The target is a Knr4/Smi1-like domain-containing protein from Bacillales.

Target sequence: MSNPFEALISKIRGSKTSVDGNVHIKNEKYQFTFYFSNESITDTKEKLKSFELPEDYVSFLSHYESATVFKSAKHNSGGYDVLSTELVIGYWKGYSIDHPYYPIVWSDISNSCICVDQDRIHSGKGYLTWVGSILPDDTIDIDLTFTELLEQLIEHDGIEFWDQPIGEEE

Starting minibinder: GSLNKRFKKYIKLLGLEEIDFSGFDPDKVMKELNKNEDKLLERLKEMVPDIKDPDEMKEYAEKVKKRIYNYVKIQSKKQ

The two are predicted to dock like this:
């Protein structure tokens, strides 16, 4: 039973524990949790049937229901949430996220969503877009797949490498 | 949670800095947004000049208000 995200998880530095399939990793700066999915991928796809799902994101959902990454080690705050299916739908509605986008990651750093752009799933260049929480057209195309986003977040130590500093630090 | 820099920047640009966000009360915030709608529309015309149709601009402003409401609502749940 191949889980391609195990290789990605093994790259995360820290003490690793597993309880009931949930994988928890903690180092001196950050903690990470990957929550085991008790739901069949068929049921998960049914809940998300309004959306076209990229294959690598489906692979994640077949193993995990959600994740938290780069939360502070001390307070479990900040960082990012890989959204559960309920929160995908909830944030999609709550932030009035328009076609072609739907959210799969929440950033506590910028308080905004990282979305699948359904028009770019088959582009060959990645399909993710950061969507600002205030202005509908405040977007930044990240041009990564979900798997690549997680890899690049690990490489950049959780920094929003796609975002520009506020003010004069472009 | 606390309000981030990007949220505060846009609130300032939209002329909405007088609205009290510290209570994380989304219904109170929406009432204040509606009270300030003329100012919001004026600032949005400056910020998104490509929207020429007044009905389209009004629809855009409704989306902005709903997004601010939901931002506050989500932040209130993290308190």
């Amino acid at each position: 039973m191949s889980n391609p995200f195990e290789a990605l998880i093994s790259k995360i530095r820290g003490s690793k524990t597993s309880v009931d399939g949930n994988v928890h990793i903690k180092n001196e700066k950050y903690q990470f949790t990957f929550y085991f999915s008790n739901e069949s991928i068929t049921d998960t796809k049914e809940k998300l049937k309004s959306f076209e799902l990229p294959e690598d994101y489906v692979s994640f959902l077949s193993h995990y229901e959600s994740a938290t990454v780069f939360k502070s080690a001390k307070h479990n705050s900040g960082g990012y949430d890989v959204l559960s299916t309920e929160l995908v739908i909830g944030y999609w509605k709550g932030y009035s996220i328009d076609h072609p986008y739907y959210p799969i990651v929440w950033s506590d750093i910028s308080n905004s969503c990282i979305c699948v752009d359904q028009d770019r799933i088959h582009s060959g260049k990645g399909y993710l877009t950061w969507v600002g929480s205030i202005l509908p057209d405040d977007t930044i195309d990240i041009d990564l797949t979900f798997t690549e986003l997680l890899e690049q977040l690990i490489e950049h130590d959780g920094i929003e490498f796609w975002d520009q500093p506020i003010g004069e630090e472009e | 949670g606390s309000l981030n820099k990007r949220f505060k920047k846009y609130i300032k640009l939209l002329g909405l800095e007088e609205i009290d966000f510290s209570g994380f009360d989304p219904d109170k915030v929406m009432k204040e947004l509606n009270k300030n709608e003329d100012k919001l529309l004026e600032r949005l015309k400056e910020m998104v000049p490509d929207i020429k149709d007044p009905d389209e601009m009004k629809e855009y402003a409704e989306k902005v208000k709903k997004r601010i409401y939901n931002y506050v609502k989500i932040q209130s749940k993290k308190q």

All structures and binding changes below were computationally predicted, and none was measured in the lab.

Trial 1 made the substitutions I68E+N70L in the binder's third helix, and the variant underperformed the starting design in silico by a wide margin. Binder I68 had rested against target I134, while binder N70 had hydrogen bonded to the backbone of target G94. The variant could not be placed reliably on the target, so its contacts are unknown. A charge beside the nonpolar I134 may have been costly, but the two substitutions were not separated.

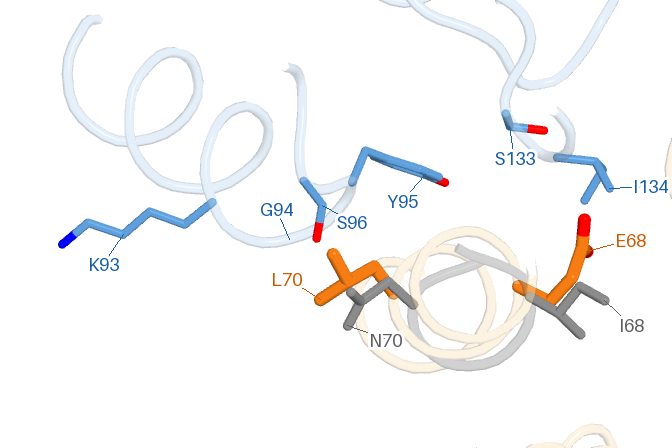
I68E+N70L laid onto the starting design's pose near target G94, Y95 and I134, with old side chains in gray, new ones in orange and target residues in blue. Each close-up shows one of several predicted models, with close polar atoms joined by dashes; the description keeps to bonds found in a majority of the models.

Trial 2 introduced Y10R in the first helix, and predicted binding was reduced. The tyrosine had lain against target I134 and L135 and hydrogen bonded to D138. Arginine can in principle pair with an aspartate, but in this background no dependable binding pose emerged, leaving no new contacts to explain the loss.

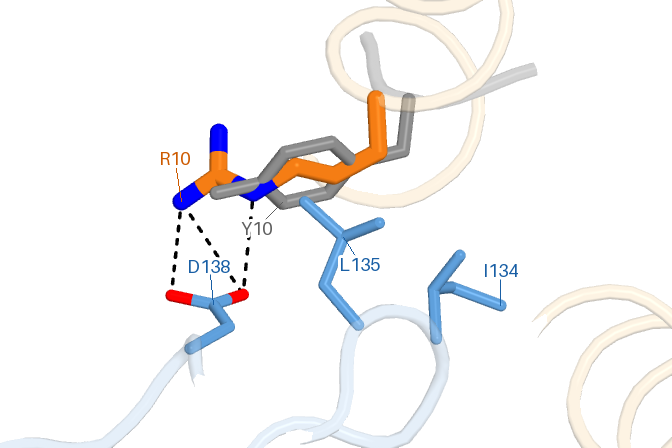
Y10R with target I134, L135 and D138.

Trial 3 tested N4T in the binder's N-terminal loop and left predicted binding essentially unchanged. The asparagine had touched target S110 and N111 and hydrogen bonded to the S110 backbone. Threonine kept only the contact with S110, which suggests that the design depended little on that bond.

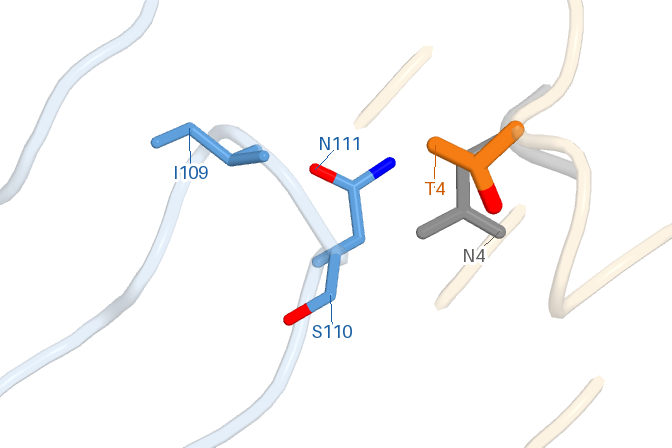
N4T beside target I109, S110 and N111.

With K9F, in the first helix, trial 4 performed about as well as the starting design in silico. The lysine had only grazed target I166, whereas the phenylalanine settled against it. This added nonpolar contact brought no evident gain, and the substitution was not kept.

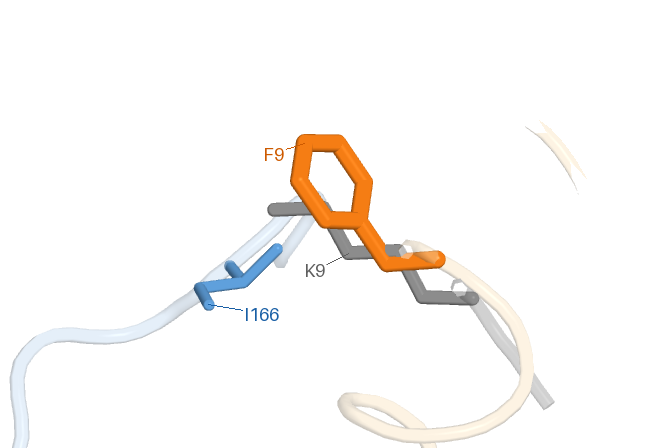
K9F and target I166.

Trial 5 combined Y60H+K78R at opposite ends of the third helix, and predicted binding fell sharply. Binder Y60 had contacted target P136 and hydrogen bonded to D137, and binder K78 had formed a salt bridge with target D108. Histidine has a shorter reach than tyrosine, and arginine keeps lysine's charge in a bulkier group. The variant's placement was too uncertain to show whether either difference mattered.

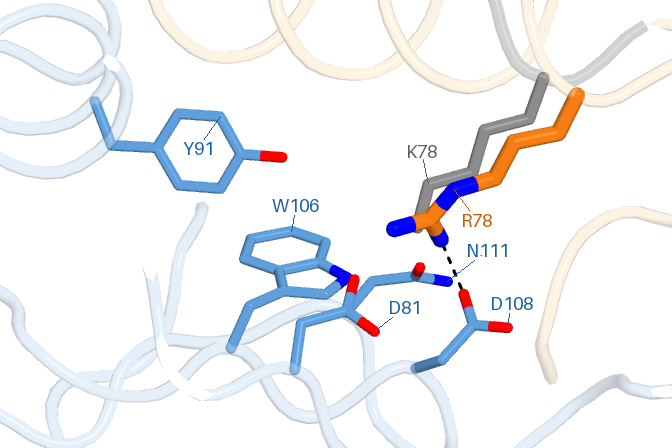
K78R with target D81, Y91, W106, D108 and N111.

In trial 6, K66G in the third helix made no appreciable difference to predicted binding. The lysine's hydrogen bond to target S96 disappeared, and glycine made no lasting contact in its place. That bond therefore appeared dispensable.

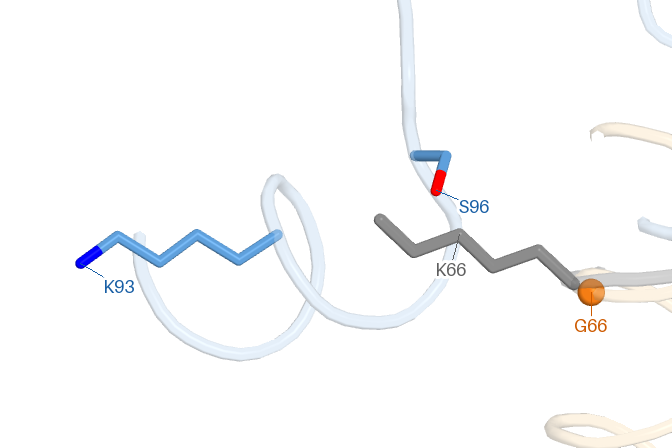
K66G near target K93 and S96.

Trial 7 tried I74F, further along the same helix, and the variant was level with the starting design in silico. The isoleucine had sat against target Y91 and Y95. Phenylalanine kept both and also reached G94, while binder N70 gained a hydrogen bond to target S96. Isoleucine apparently covered this spot well enough, and the starting design remained the running best.

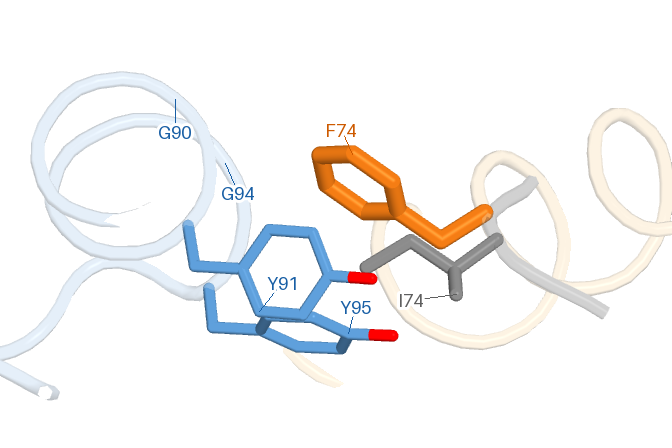
I74F alongside target G90, Y91, G94 and Y95.

Trial 8 made the single substitution N70F, and predicted binding improved. The asparagine's hydrogen bond to the backbone of target G94 gave way to a ring lying across Y91, G94 and Y95. Glycine leaves an open patch on a helix surface, and with tyrosines on either side, this one probably suited a flat aromatic group better than a small amide. The gain came even though binder R67 lost its hydrogen bond to the backbone of target L135. N70F was carried forward in the new running best.

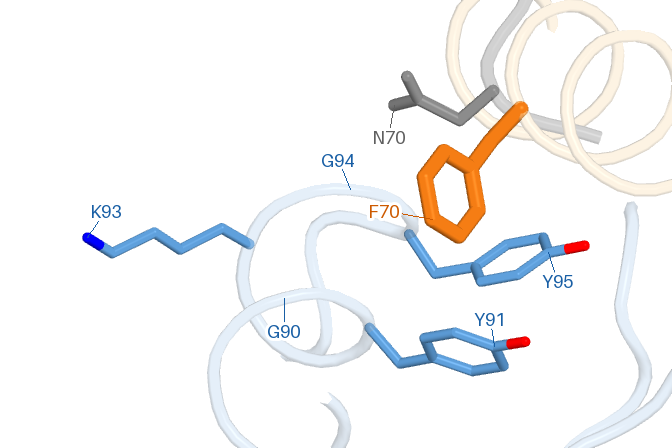
N70F with the target helix bearing Y91, G94 and Y95.

Trial 9 added R67K+Q75R+K78Y, all in the third helix, and strongly underperformed the running best in silico. Lysine at 67 reproduced the arginine's contacts with target Y95, I134 and P136, including the hydrogen bond to the Y95 backbone. Binder R75 traded glutamine's hydrogen bond to target N111 for a salt bridge with D108, while Y78 gave up its predecessor's bridge to D108 and merely brushed D81. Binder Y60 also lay less closely against target D137. With so much retained or replaced, the contacts did not readily account for a drop this large.

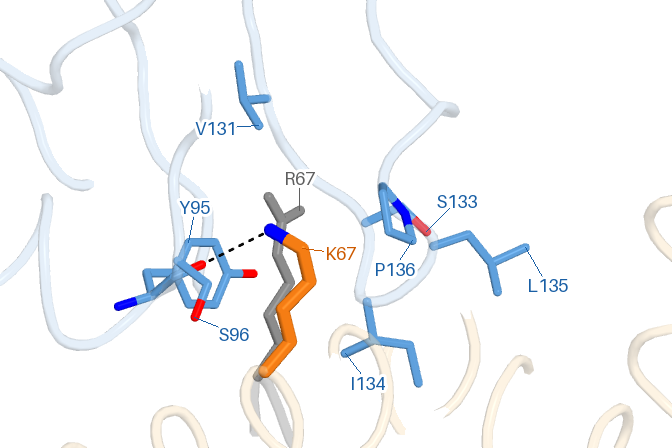
R67K among target Y95, S133, I134, L135 and P136.

For Y10F+L13F+Y60K, in trial 10, predicted binding was greatly reduced. Binder F10 stayed against target I134 and L135 but lacked the hydroxyl that had bonded to D138. Position 13 had no persistent target contact before or after. K60 remained beside target P136 and replaced the tyrosine's hydrogen bond to D137 with a salt bridge. New contacts from binder M47 to target L135 and from binder K63 to target S96 did not rescue the variant. Leaving D138 without a partner at position 10 may have contributed, though no substitution could be singled out.

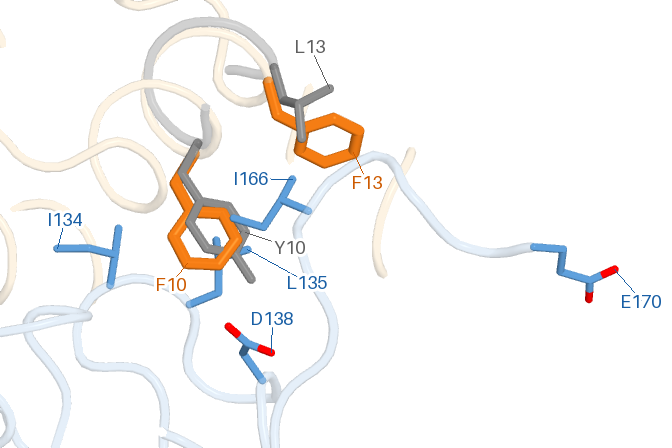
Y10F+L13F near target I134, L135, D138 and I166.

Trial 11 tested R67F alone, and it fell far short of the running best in silico. The phenylalanine touched target Y95, S133 and I134, but lost the arginine's contact with P136 and could not hydrogen bond to the Y95 backbone. Binder Y60 and V64 made new contacts with target I134, while F7 and Y10 came away from it and binder R6 left target I166. The rigid ring seems to have both removed a polar anchor and disturbed the seating of the first helix.

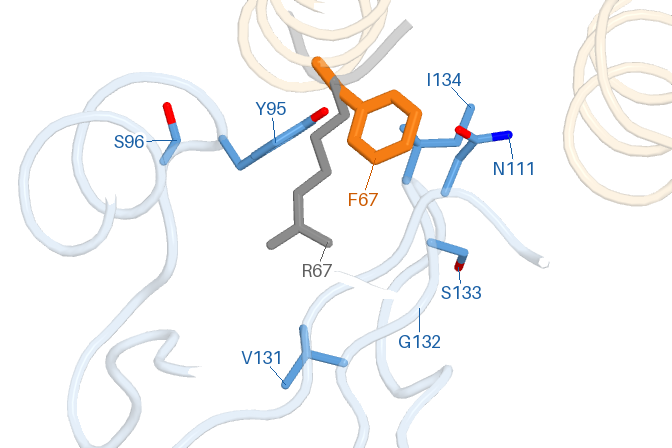
R67F with target Y95, G132, S133 and I134.

Trial 12 paired F70I+K78Y and reduced predicted binding. Isoleucine at 70 still met target G94 and Y95 but no longer reached Y91, and Y78 made only a glancing contact with target D108 where there had been a salt bridge. Binder I74 also lost contact with target Y91, and binder R67 no longer nestled against target Y95. Thinner coverage of the tyrosines, the missing charge pair, or both could explain the result.

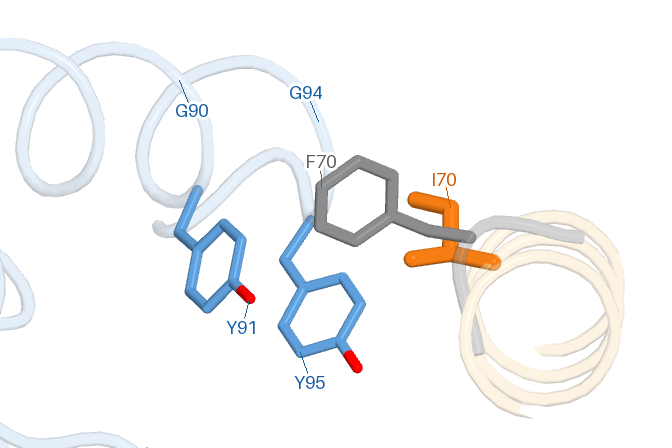
F70I beside target G90, Y91, G94 and Y95.

Trial 13 brought together N4S+Y10R+Y71H and outperformed the running best in silico. Binder S4 kept the contact with target S110 and added hydrogen bonds to N111 through both its side chain and its backbone. R10 gave up target L135, stayed against I134 and formed a salt bridge with D138. H71 preserved the tyrosine's hydrogen bond to target N111, added one to Y95, and fitted against Y95 and W106. Binder I11 also reached target I134, while binder Q75 lost its bond to N111.

All three substitutions were carried forward, and none could take the credit alone. Y10R by itself had reduced predicted binding in trial 2, so its effect apparently depended on the surrounding sequence, which now also included F70.

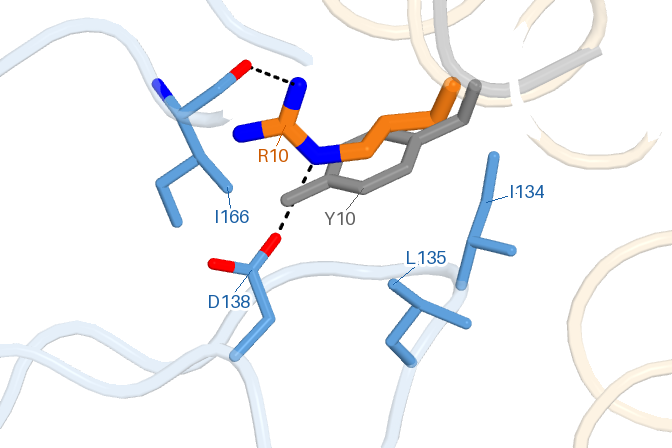
Y10R with target I134, L135, D138 and I166.

Trial 14 placed V64H+I68F in the third helix, and a large reduction in predicted binding followed. Binder V64 had only skimmed target I134, L135 and P136, whereas histidine pressed against P136 and hydrogen bonded to the I134 backbone. F68 contacted I134, as the isoleucine had. Elsewhere, close contacts were lost between binder S4 and target N111, binder I11 and target I134, and binder K63 and target P136. The two larger side chains may have crowded this target loop and pushed their neighbors away.

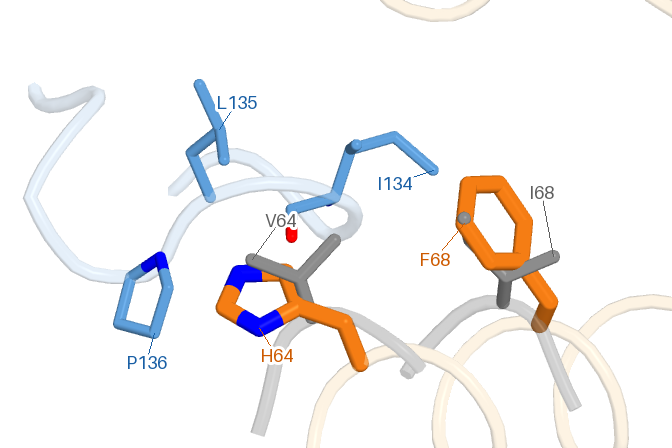
V64H+I68F next to target I134, L135 and P136.

In trial 15, R6K+H71F improved predicted binding over the running best. Binder K6, in the first helix, kept the arginine's contacts with target S110 and W130 and its salt bridge with D163. F71 gave up the histidine's hydrogen bonds but remained against target Y95, W106 and N111. Binder F7 gained contact with N111, while binder K66 lost its bond to target S96 and binder I74 parted from target Y95. A nonpolar ring may suit the aromatic surroundings of position 71 better, although its effect was not separated from that of R6K. Both substitutions were kept.

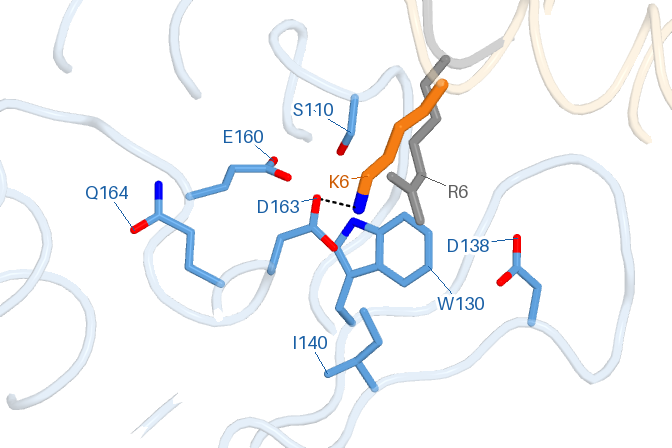
R6K near target S110, W130, D138 and D163.

The best design overall carried N4S+R6K+Y10R+N70F+Y71F. It far outperformed the starting design in silico, and its interface was predicted with confidence.

Final sequence: GSLSKKFKKRIKLLGLEEIDFSGFDPDKVMKELNKNEDKLLERLKEMVPDIKDPDEMKEYAEKVKKRIYFFVKIQSKKQ

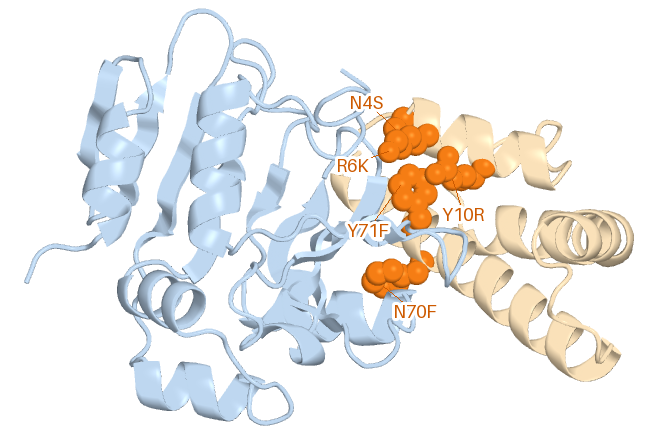
The final complex, with the target in pale blue, the binder in pale orange and the side chains that differ from the start as orange spheres.

Against this target, the predictions favor aromatic rings at binder positions 70 and 71, covering target Y91, G94, Y95 and W106, with the clearest evidence for F70. They also favor keeping R67, which in the final model hydrogen bonded to the backbones of target Y95, G132 and L135. Nonpolar F7, I11 and I68 surrounded target I134, and a small polar residue at position 4 engaged target S110 and N111.

Around this core, the favored design matched the target's aspartates: K6 with D163, R10 with D138, K63 with D98, K78 with D108, and the Y60 hydroxyl with D137. These pairings were not individually shown to help, and R10 was favorable only as part of a combination. Positions 9, 66 and 74 tolerated the substitutions tried without gaining from them. The predictions argue against an aromatic ring at 67 and, less directly because the substitutions came in groups, against charge at 68, extra bulk at 64 and 68, and replacing Y60 or K78.